# Side-chain swaps in a nanobody against a winged helix-turn-helix protein

The nanobody covered a surface of helices, a strand and nearby loops on its target, a winged helix-turn-helix domain-containing protein from the Terrabacteria group. This patch mixed positively charged arginines and lysines with aromatic and other uncharged residues.

Target sequence: MAIPDFQAFMYPFLILLKDKKEHSLQEAYSFLAEHFQLTDEEKEERLPSGKQLVYHNRIGWARTYLSKAGLLRIVRRATFVITESGQELINDPSINKLSKNDLLKYKGIQTFLKSKE

Starting nanobody sequence: QVQLQESGGGLVQAGDSLRLSCAASGRIFLIDEVGWFRQAPGKEREFVAGIIWDNGNTHYADFVKGRFTISRDNVKNTVYLQMNSLKPEDTAVYYCAADDAVLSYSGSGDYDYWGQGTQVTVSS

Every structure and binding outcome here was a prediction from a modelled interface, and none was measured. Residues are numbered sequentially along each chain, without an antibody numbering scheme.

All three binding loops of the starting nanobody reached the target. CDR1 lay against target Trp61, Arg63, Ile74 and the helix carrying Phe112, while CDR2 met target Lys68 and the strand around Ile74. CDR3 stretched from the target helix bearing Gly60 to the loop bearing Arg77.

## 1. Val102 to Ile

The first swap was Val102 to Ile, in CDR3. It made no appreciable difference to predicted binding and was not kept. Both residues packed against target Asn57, Gly60 and Trp61 and hydrogen-bonded through their backbone to target Gln52. This helical surface apparently tolerated an extra carbon without rewarding it.

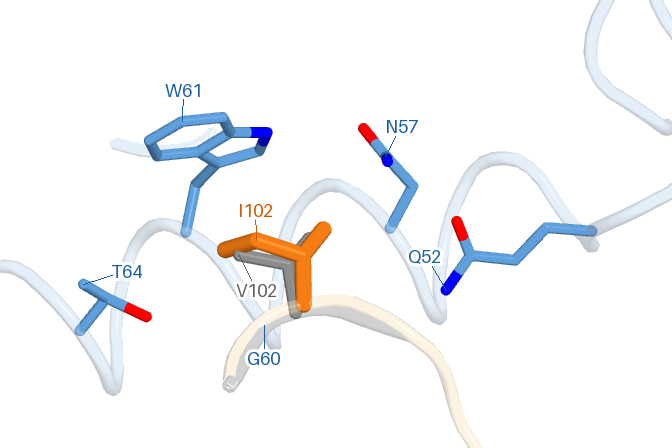
Val102 to Ile, with the old side chain in gray, the new one in orange, and target Gln52, Asn57, Gly60, Trp61 and Thr64 in blue. Throughout, dashed lines are the polar contacts of just the one model drawn; some don't hold up in repeat predictions, and the text doesn't count them.

## 2. Ala101 to Ser

In the case of Ala101 to Ser, in CDR3, predicted binding improved, and the variant became the best design so far. Serine kept alanine's backbone hydrogen bond to target Arg63 and added both packing and a hydrogen bond with target Thr64. A small hydroxyl side chain plausibly suited the neighboring threonine. Elsewhere, binder Phe29 lost its contact with target Trp61 and gained a backbone hydrogen bond to target Lys68.

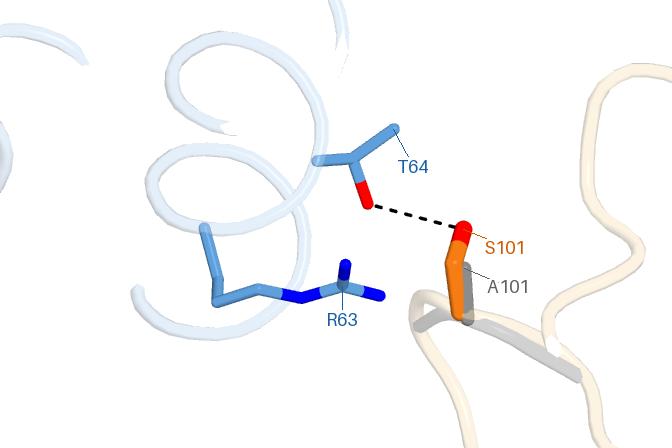
Ala101 to Ser, beside target Arg63 and Thr64.

## 3. Tyr111 to Phe

Binding was examined for Tyr111 to Phe, in CDR3, and the computed result was parity with the best design so far. Tyrosine stayed. Either ring rested against target Arg77, suggesting that the hydroxyl added little. Binder Phe29 lost its backbone bond to target Lys68 at no evident cost.

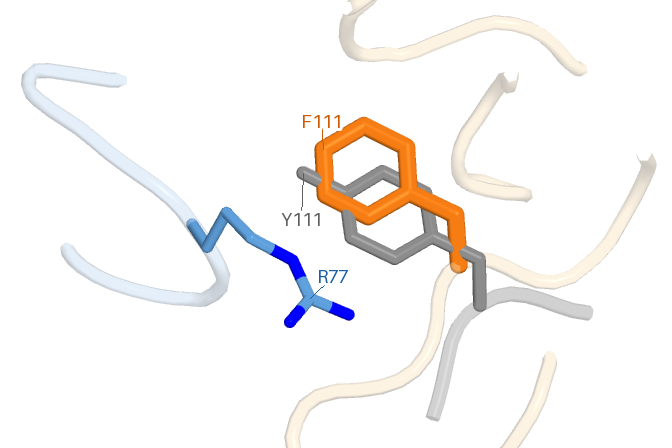
Tyr111 to Phe, beside target Arg77.

## 4. Asp32 to Pro

A change was made in CDR1: Asp32 to Pro. The predicted outcome was a decline in binding, and the swap was dropped. Aspartate had formed a salt bridge with target Arg63 and packed against target Ile74, whereas proline only grazed them. Binder Ser101 also lost its backbone bond to Arg63 and its packing with target Thr64. New contacts, including a hydrogen bond from binder Glu33 to the backbone of target Arg77, did not compensate. The missing charge probably mattered, though proline may also have distorted the loop.

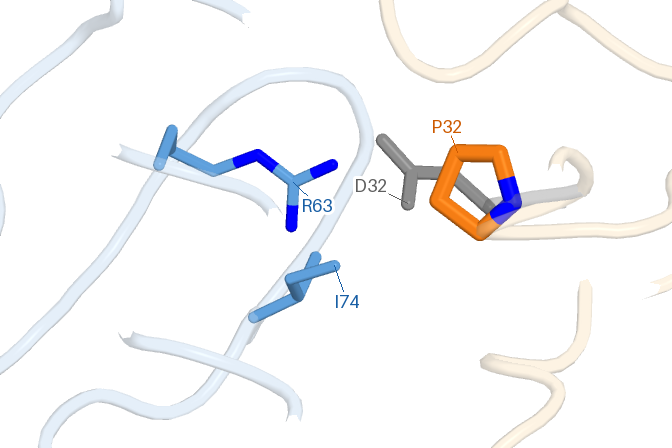
Asp32 to Pro, with target Arg63 and Ile74.

## 5. Ser104 to Ala

When Ser104 to Ala was introduced in CDR3, modelled binding held steady, and the swap was not adopted. In the best design so far, serine only brushed target Leu25 and Tyr29, and alanine did the same. The serine hydroxyl seemed to be contributing little.

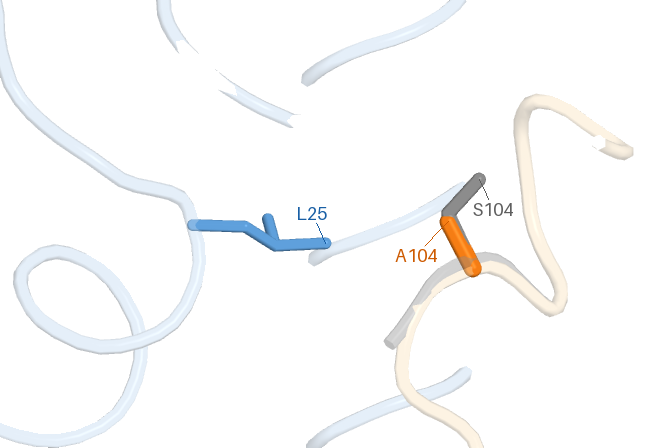
Ser104 to Ala, near target Leu25.

## 6. Tyr105 to Leu

Tyr105 to Leu, in CDR3, diminished predicted affinity, so tyrosine remained. It had made glancing contact with target Leu25, Gln26 and Tyr29, while leucine found no consistent partner. The longer aromatic side chain may have reached surface that leucine could not, although such faint contacts explained the loss only partly.

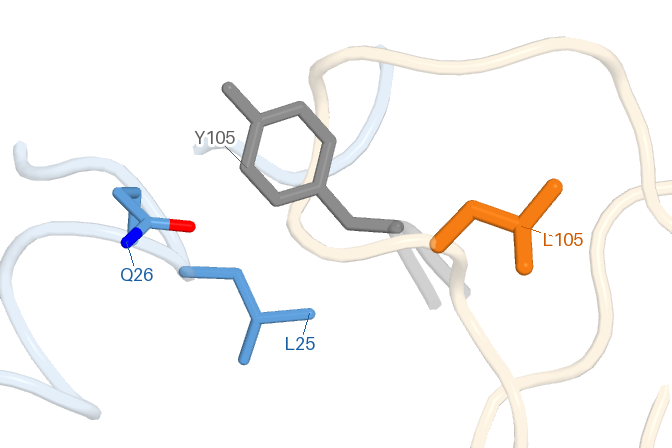
Tyr105 to Leu, near target Leu25 and Gln26.

## 7. Val102 to Tyr

Next came Val102 to Tyr, in CDR3. It hurt predicted binding badly and was discarded. Valine had fitted against target Asn57, Gly60 and Trp61, but the variant could not be placed reliably on the target. Glycine leaves a shallow hollow on a helix, and a tyrosine ring may have been too large for it.

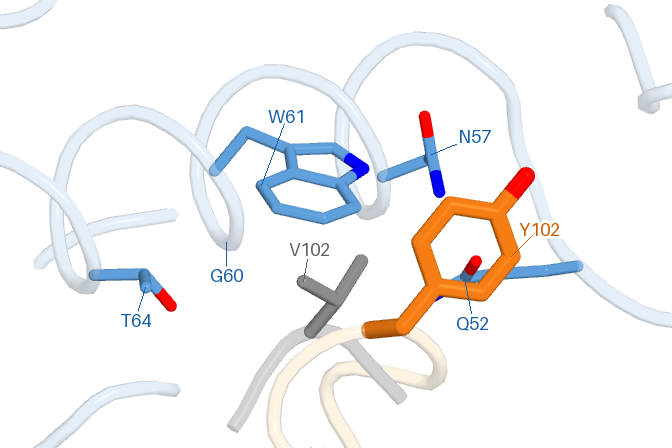
Val102 to Tyr, with target Gln52, Asn57, Gly60, Trp61 and Thr64.

## 8. Ser104 to Asp

With Ser104 to Asp, in CDR3, computed binding improved, and the swap was carried forward alongside Ser101. Where serine had skimmed the surface, aspartate hydrogen-bonded to target Tyr29, Gln52 and His56 and packed against the histidine. All of these side chains can donate hydrogen bonds, which likely made the site a good match for a carboxylate. Neighboring binder Tyr105 also settled against target Arg77 and Ala78.

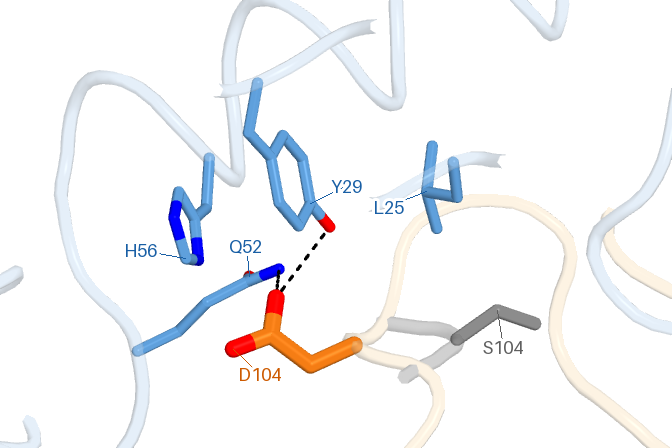
Ser104 to Asp, with target Leu25, Tyr29, Gln52 and His56.

## 9. Asp54 to Tyr

Binding was examined for Asp54 to Tyr, in CDR2, and the prediction was a large loss relative to the best design so far. Aspartate was retained. It had formed a salt bridge with target Lys68, which a neutral ring could not reproduce. The variant gave no trustworthy bound arrangement, so the effects of lost charge and added bulk could not be separated.

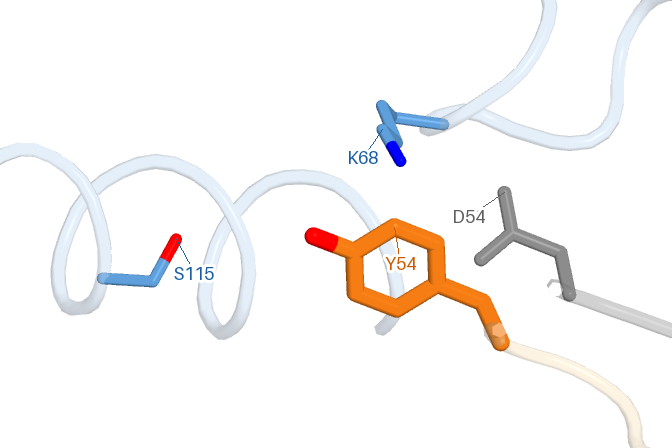
Asp54 to Tyr, with target Lys68 and Ser115.

## 10. Asp110 to Tyr

A change was made in CDR3: Asp110 to Tyr. The predicted outcome was an improvement in binding, and Tyr110 joined Ser101 and Asp104 in the best design so far. Both residues hydrogen-bonded to target Arg77 through their backbone, so the contacts did not explain the gain. An indirect effect on the loop's shape or charge was possible.

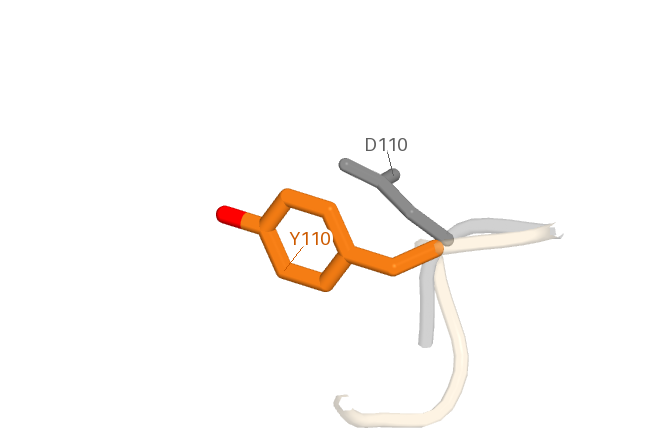
Asp110 to Tyr, with no target residue close enough to be drawn.

## 11. Asn55 to Asp

When Asn55 to Asp was introduced in CDR2, modelled binding became much looser, and the swap was rejected. Asparagine had hydrogen-bonded to the backbone of target Ile74, a strand residue that aspartate scarcely reached. An amide can donate a hydrogen bond to a backbone carbonyl and a carboxylate cannot, which probably accounted for the difference. Binder Leu30 also lost its packing with target Trp61, and binder Glu33 and Ser108 lost contacts with target Arg77.

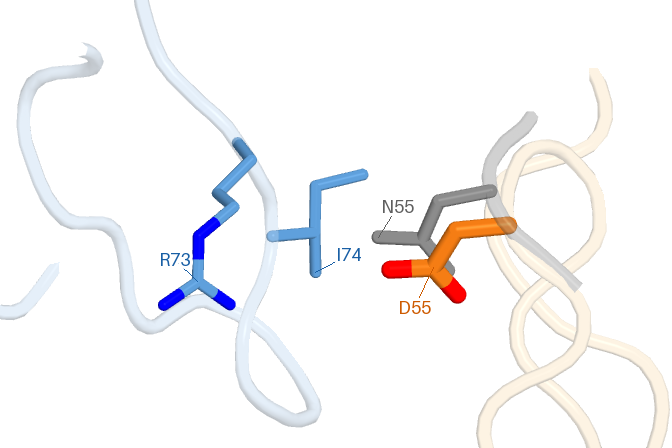
Asn55 to Asp, beside target Arg73 and Ile74.

## 12. Tyr111 to His

Tyr111 to His, in CDR3, sharply diminished predicted affinity and was not kept. Histidine still lay against target Arg77 and even added a hydrogen bond to it. However, binder Glu33 and Gly107 lost their contacts with that arginine, and binder Asn55 lost its bond to target Ile74. Since phenylalanine had been tolerated earlier, a larger, less polar ring may have helped hold Arg77 where the other residues could meet it.

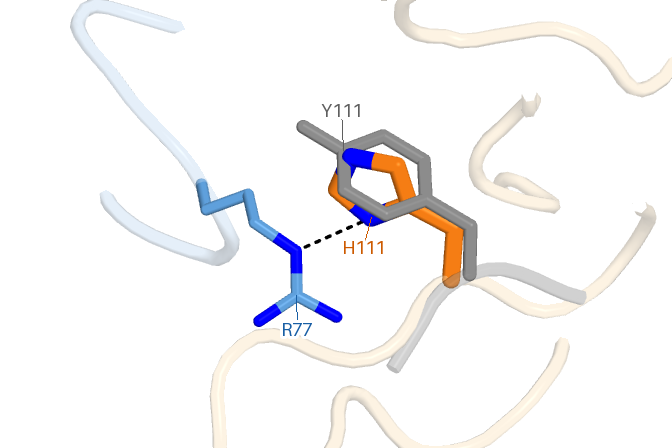
Tyr111 to His, beside target Arg77.

## 13. Tyr105 to His

The next swap was Tyr105 to His, in CDR3. It hurt predicted binding and was set aside. Tyrosine by now rested on target Arg77 and Ala78, while histidine kept only Ala78. Binder Glu33 also slipped off Arg77, and the bond from binder Asn55 to target Ile74 disappeared. Together with the leucine result, this suggested that the position benefited from tyrosine's size and reach.

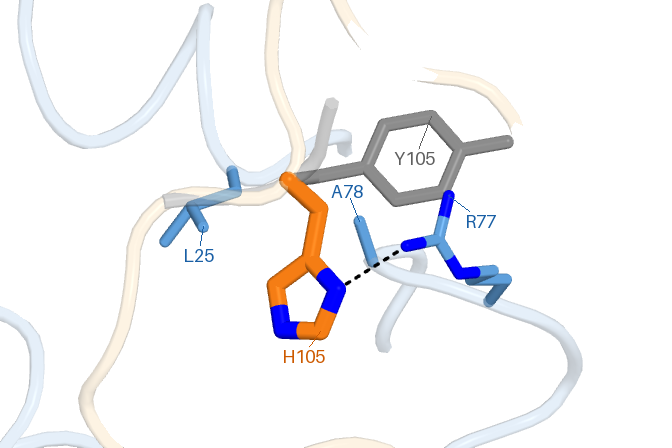
Tyr105 to His, with target Leu25, Arg77 and Ala78.

## 14. Val102 to Glu

As for Val102 to Glu, in CDR3, computed binding suffered greatly, and valine stayed. No dependable complex emerged from which to read new contacts. Pressing a charged side chain against target Gly60 and Trp61 would presumably strip it of water, a cost that valine and isoleucine largely avoided.

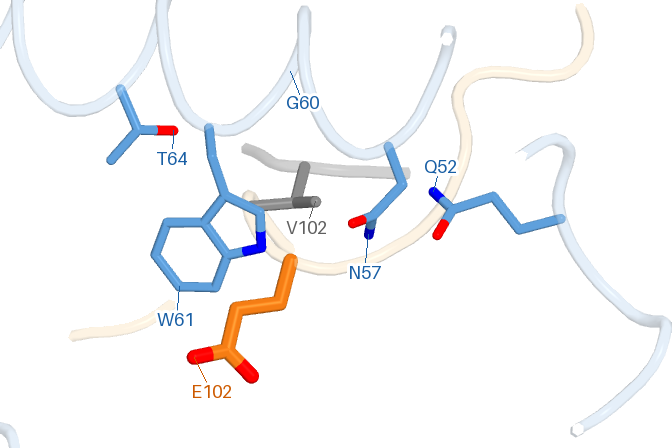
Val102 to Glu, with target Gln52, Asn57, Gly60, Trp61 and Thr64.

## 15. Val102 to Tyr

Binding was examined for Val102 to Tyr in a design that now carried Asp104 and Tyr110. The prediction was a large loss relative to the best design so far, and the swap was discarded. Valine had still packed against target Asn57, Gly60 and Trp61, while the variant's placement was again uncertain. Gains elsewhere in CDR3 had apparently made no room for the ring.

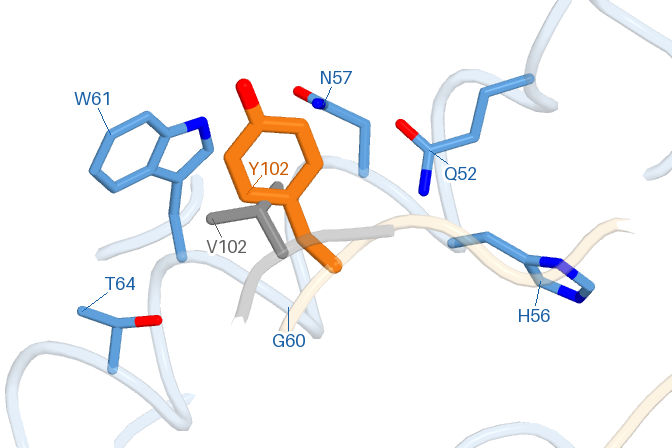
Val102 to Tyr, with target Gln52, His56, Asn57, Gly60, Trp61 and Thr64.

## 16. Asp104 to Asn

A change was made in CDR3: Asp104 to Asn. The predicted outcome was a steep decline in binding, so aspartate remained. Despite its similar shape, asparagine lost the hydrogen bonds to target Tyr29, Gln52 and His56 and made no lasting contact of its own. Binder Ser101 lost its backbone bond to target Thr64, and binder Tyr105 and Gly107 lost contacts with target Arg77. The site appeared to favor a charged acceptor over a neutral amide.

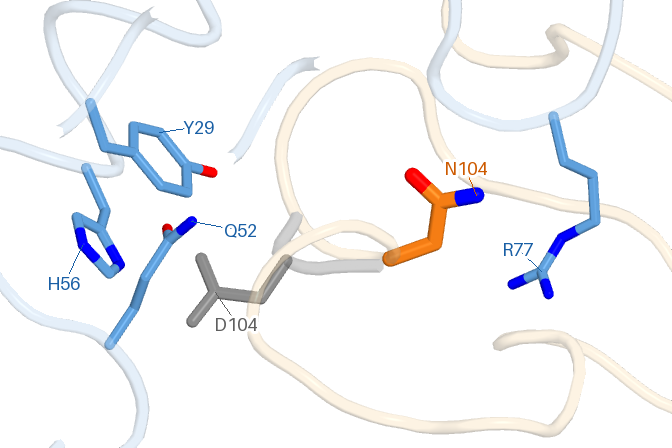
Asp104 to Asn, with target Tyr29, Gln52, His56 and Arg77.

## The final design and what this target wants

The best design overall carried Ala101 to Ser, Ser104 to Asp and Asp110 to Tyr. It was predicted to bind far better than the starting nanobody, and its interface was modelled with confidence.

Final sequence: QVQLQESGGGLVQAGDSLRLSCAASGRIFLIDEVGWFRQAPGKEREFVAGIIWDNGNTHYADFVKGRFTISRDNVKNTVYLQMNSLKPEDTAVYYCAADDSVLDYSGSGYYDYWGQGTQVTVSS

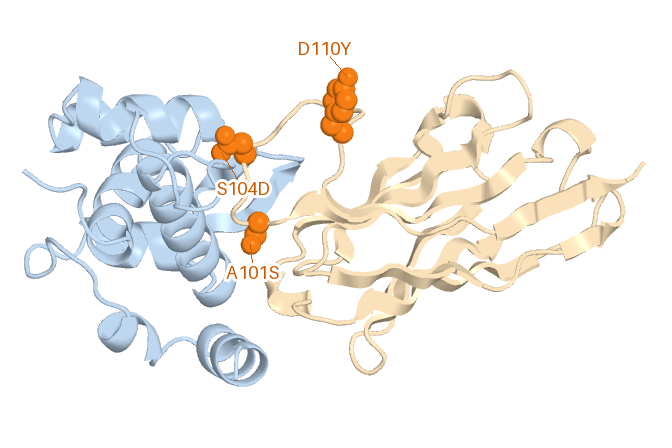
The whole final complex, with the target in pale blue, the binder in pale orange and the side chains that differ from the start as orange spheres.

Against the target's helices, the predictions favored compact side chains in CDR3. These were serine at binder position 101 for target Thr64, valine or isoleucine at 102 over target Gly60 and Trp61, and aspartate at 104 for target Tyr29, Gln52 and His56. Around target Arg77 they favored large aromatic rings, with tyrosine at binder position 105 and tyrosine or phenylalanine at 111. Tyrosine was also preferred to aspartate at 110, for reasons the contacts did not reveal.

In the other loops, the predictions favored keeping binder Asp32 and Asp54 opposite target Arg63 and Lys68, and binder Asn55 as a hydrogen-bond partner for the backbone of target Ile74.

The swaps predicted to cost most were tyrosine or glutamate at binder position 102, tyrosine at 54, aspartate at 55, asparagine at 104 and histidine at 111. Proline at 32 and leucine or histidine at 105 were also disfavored. Although this surface was rich in positive residues, the predictions rewarded negative charge only where it had suitable partners.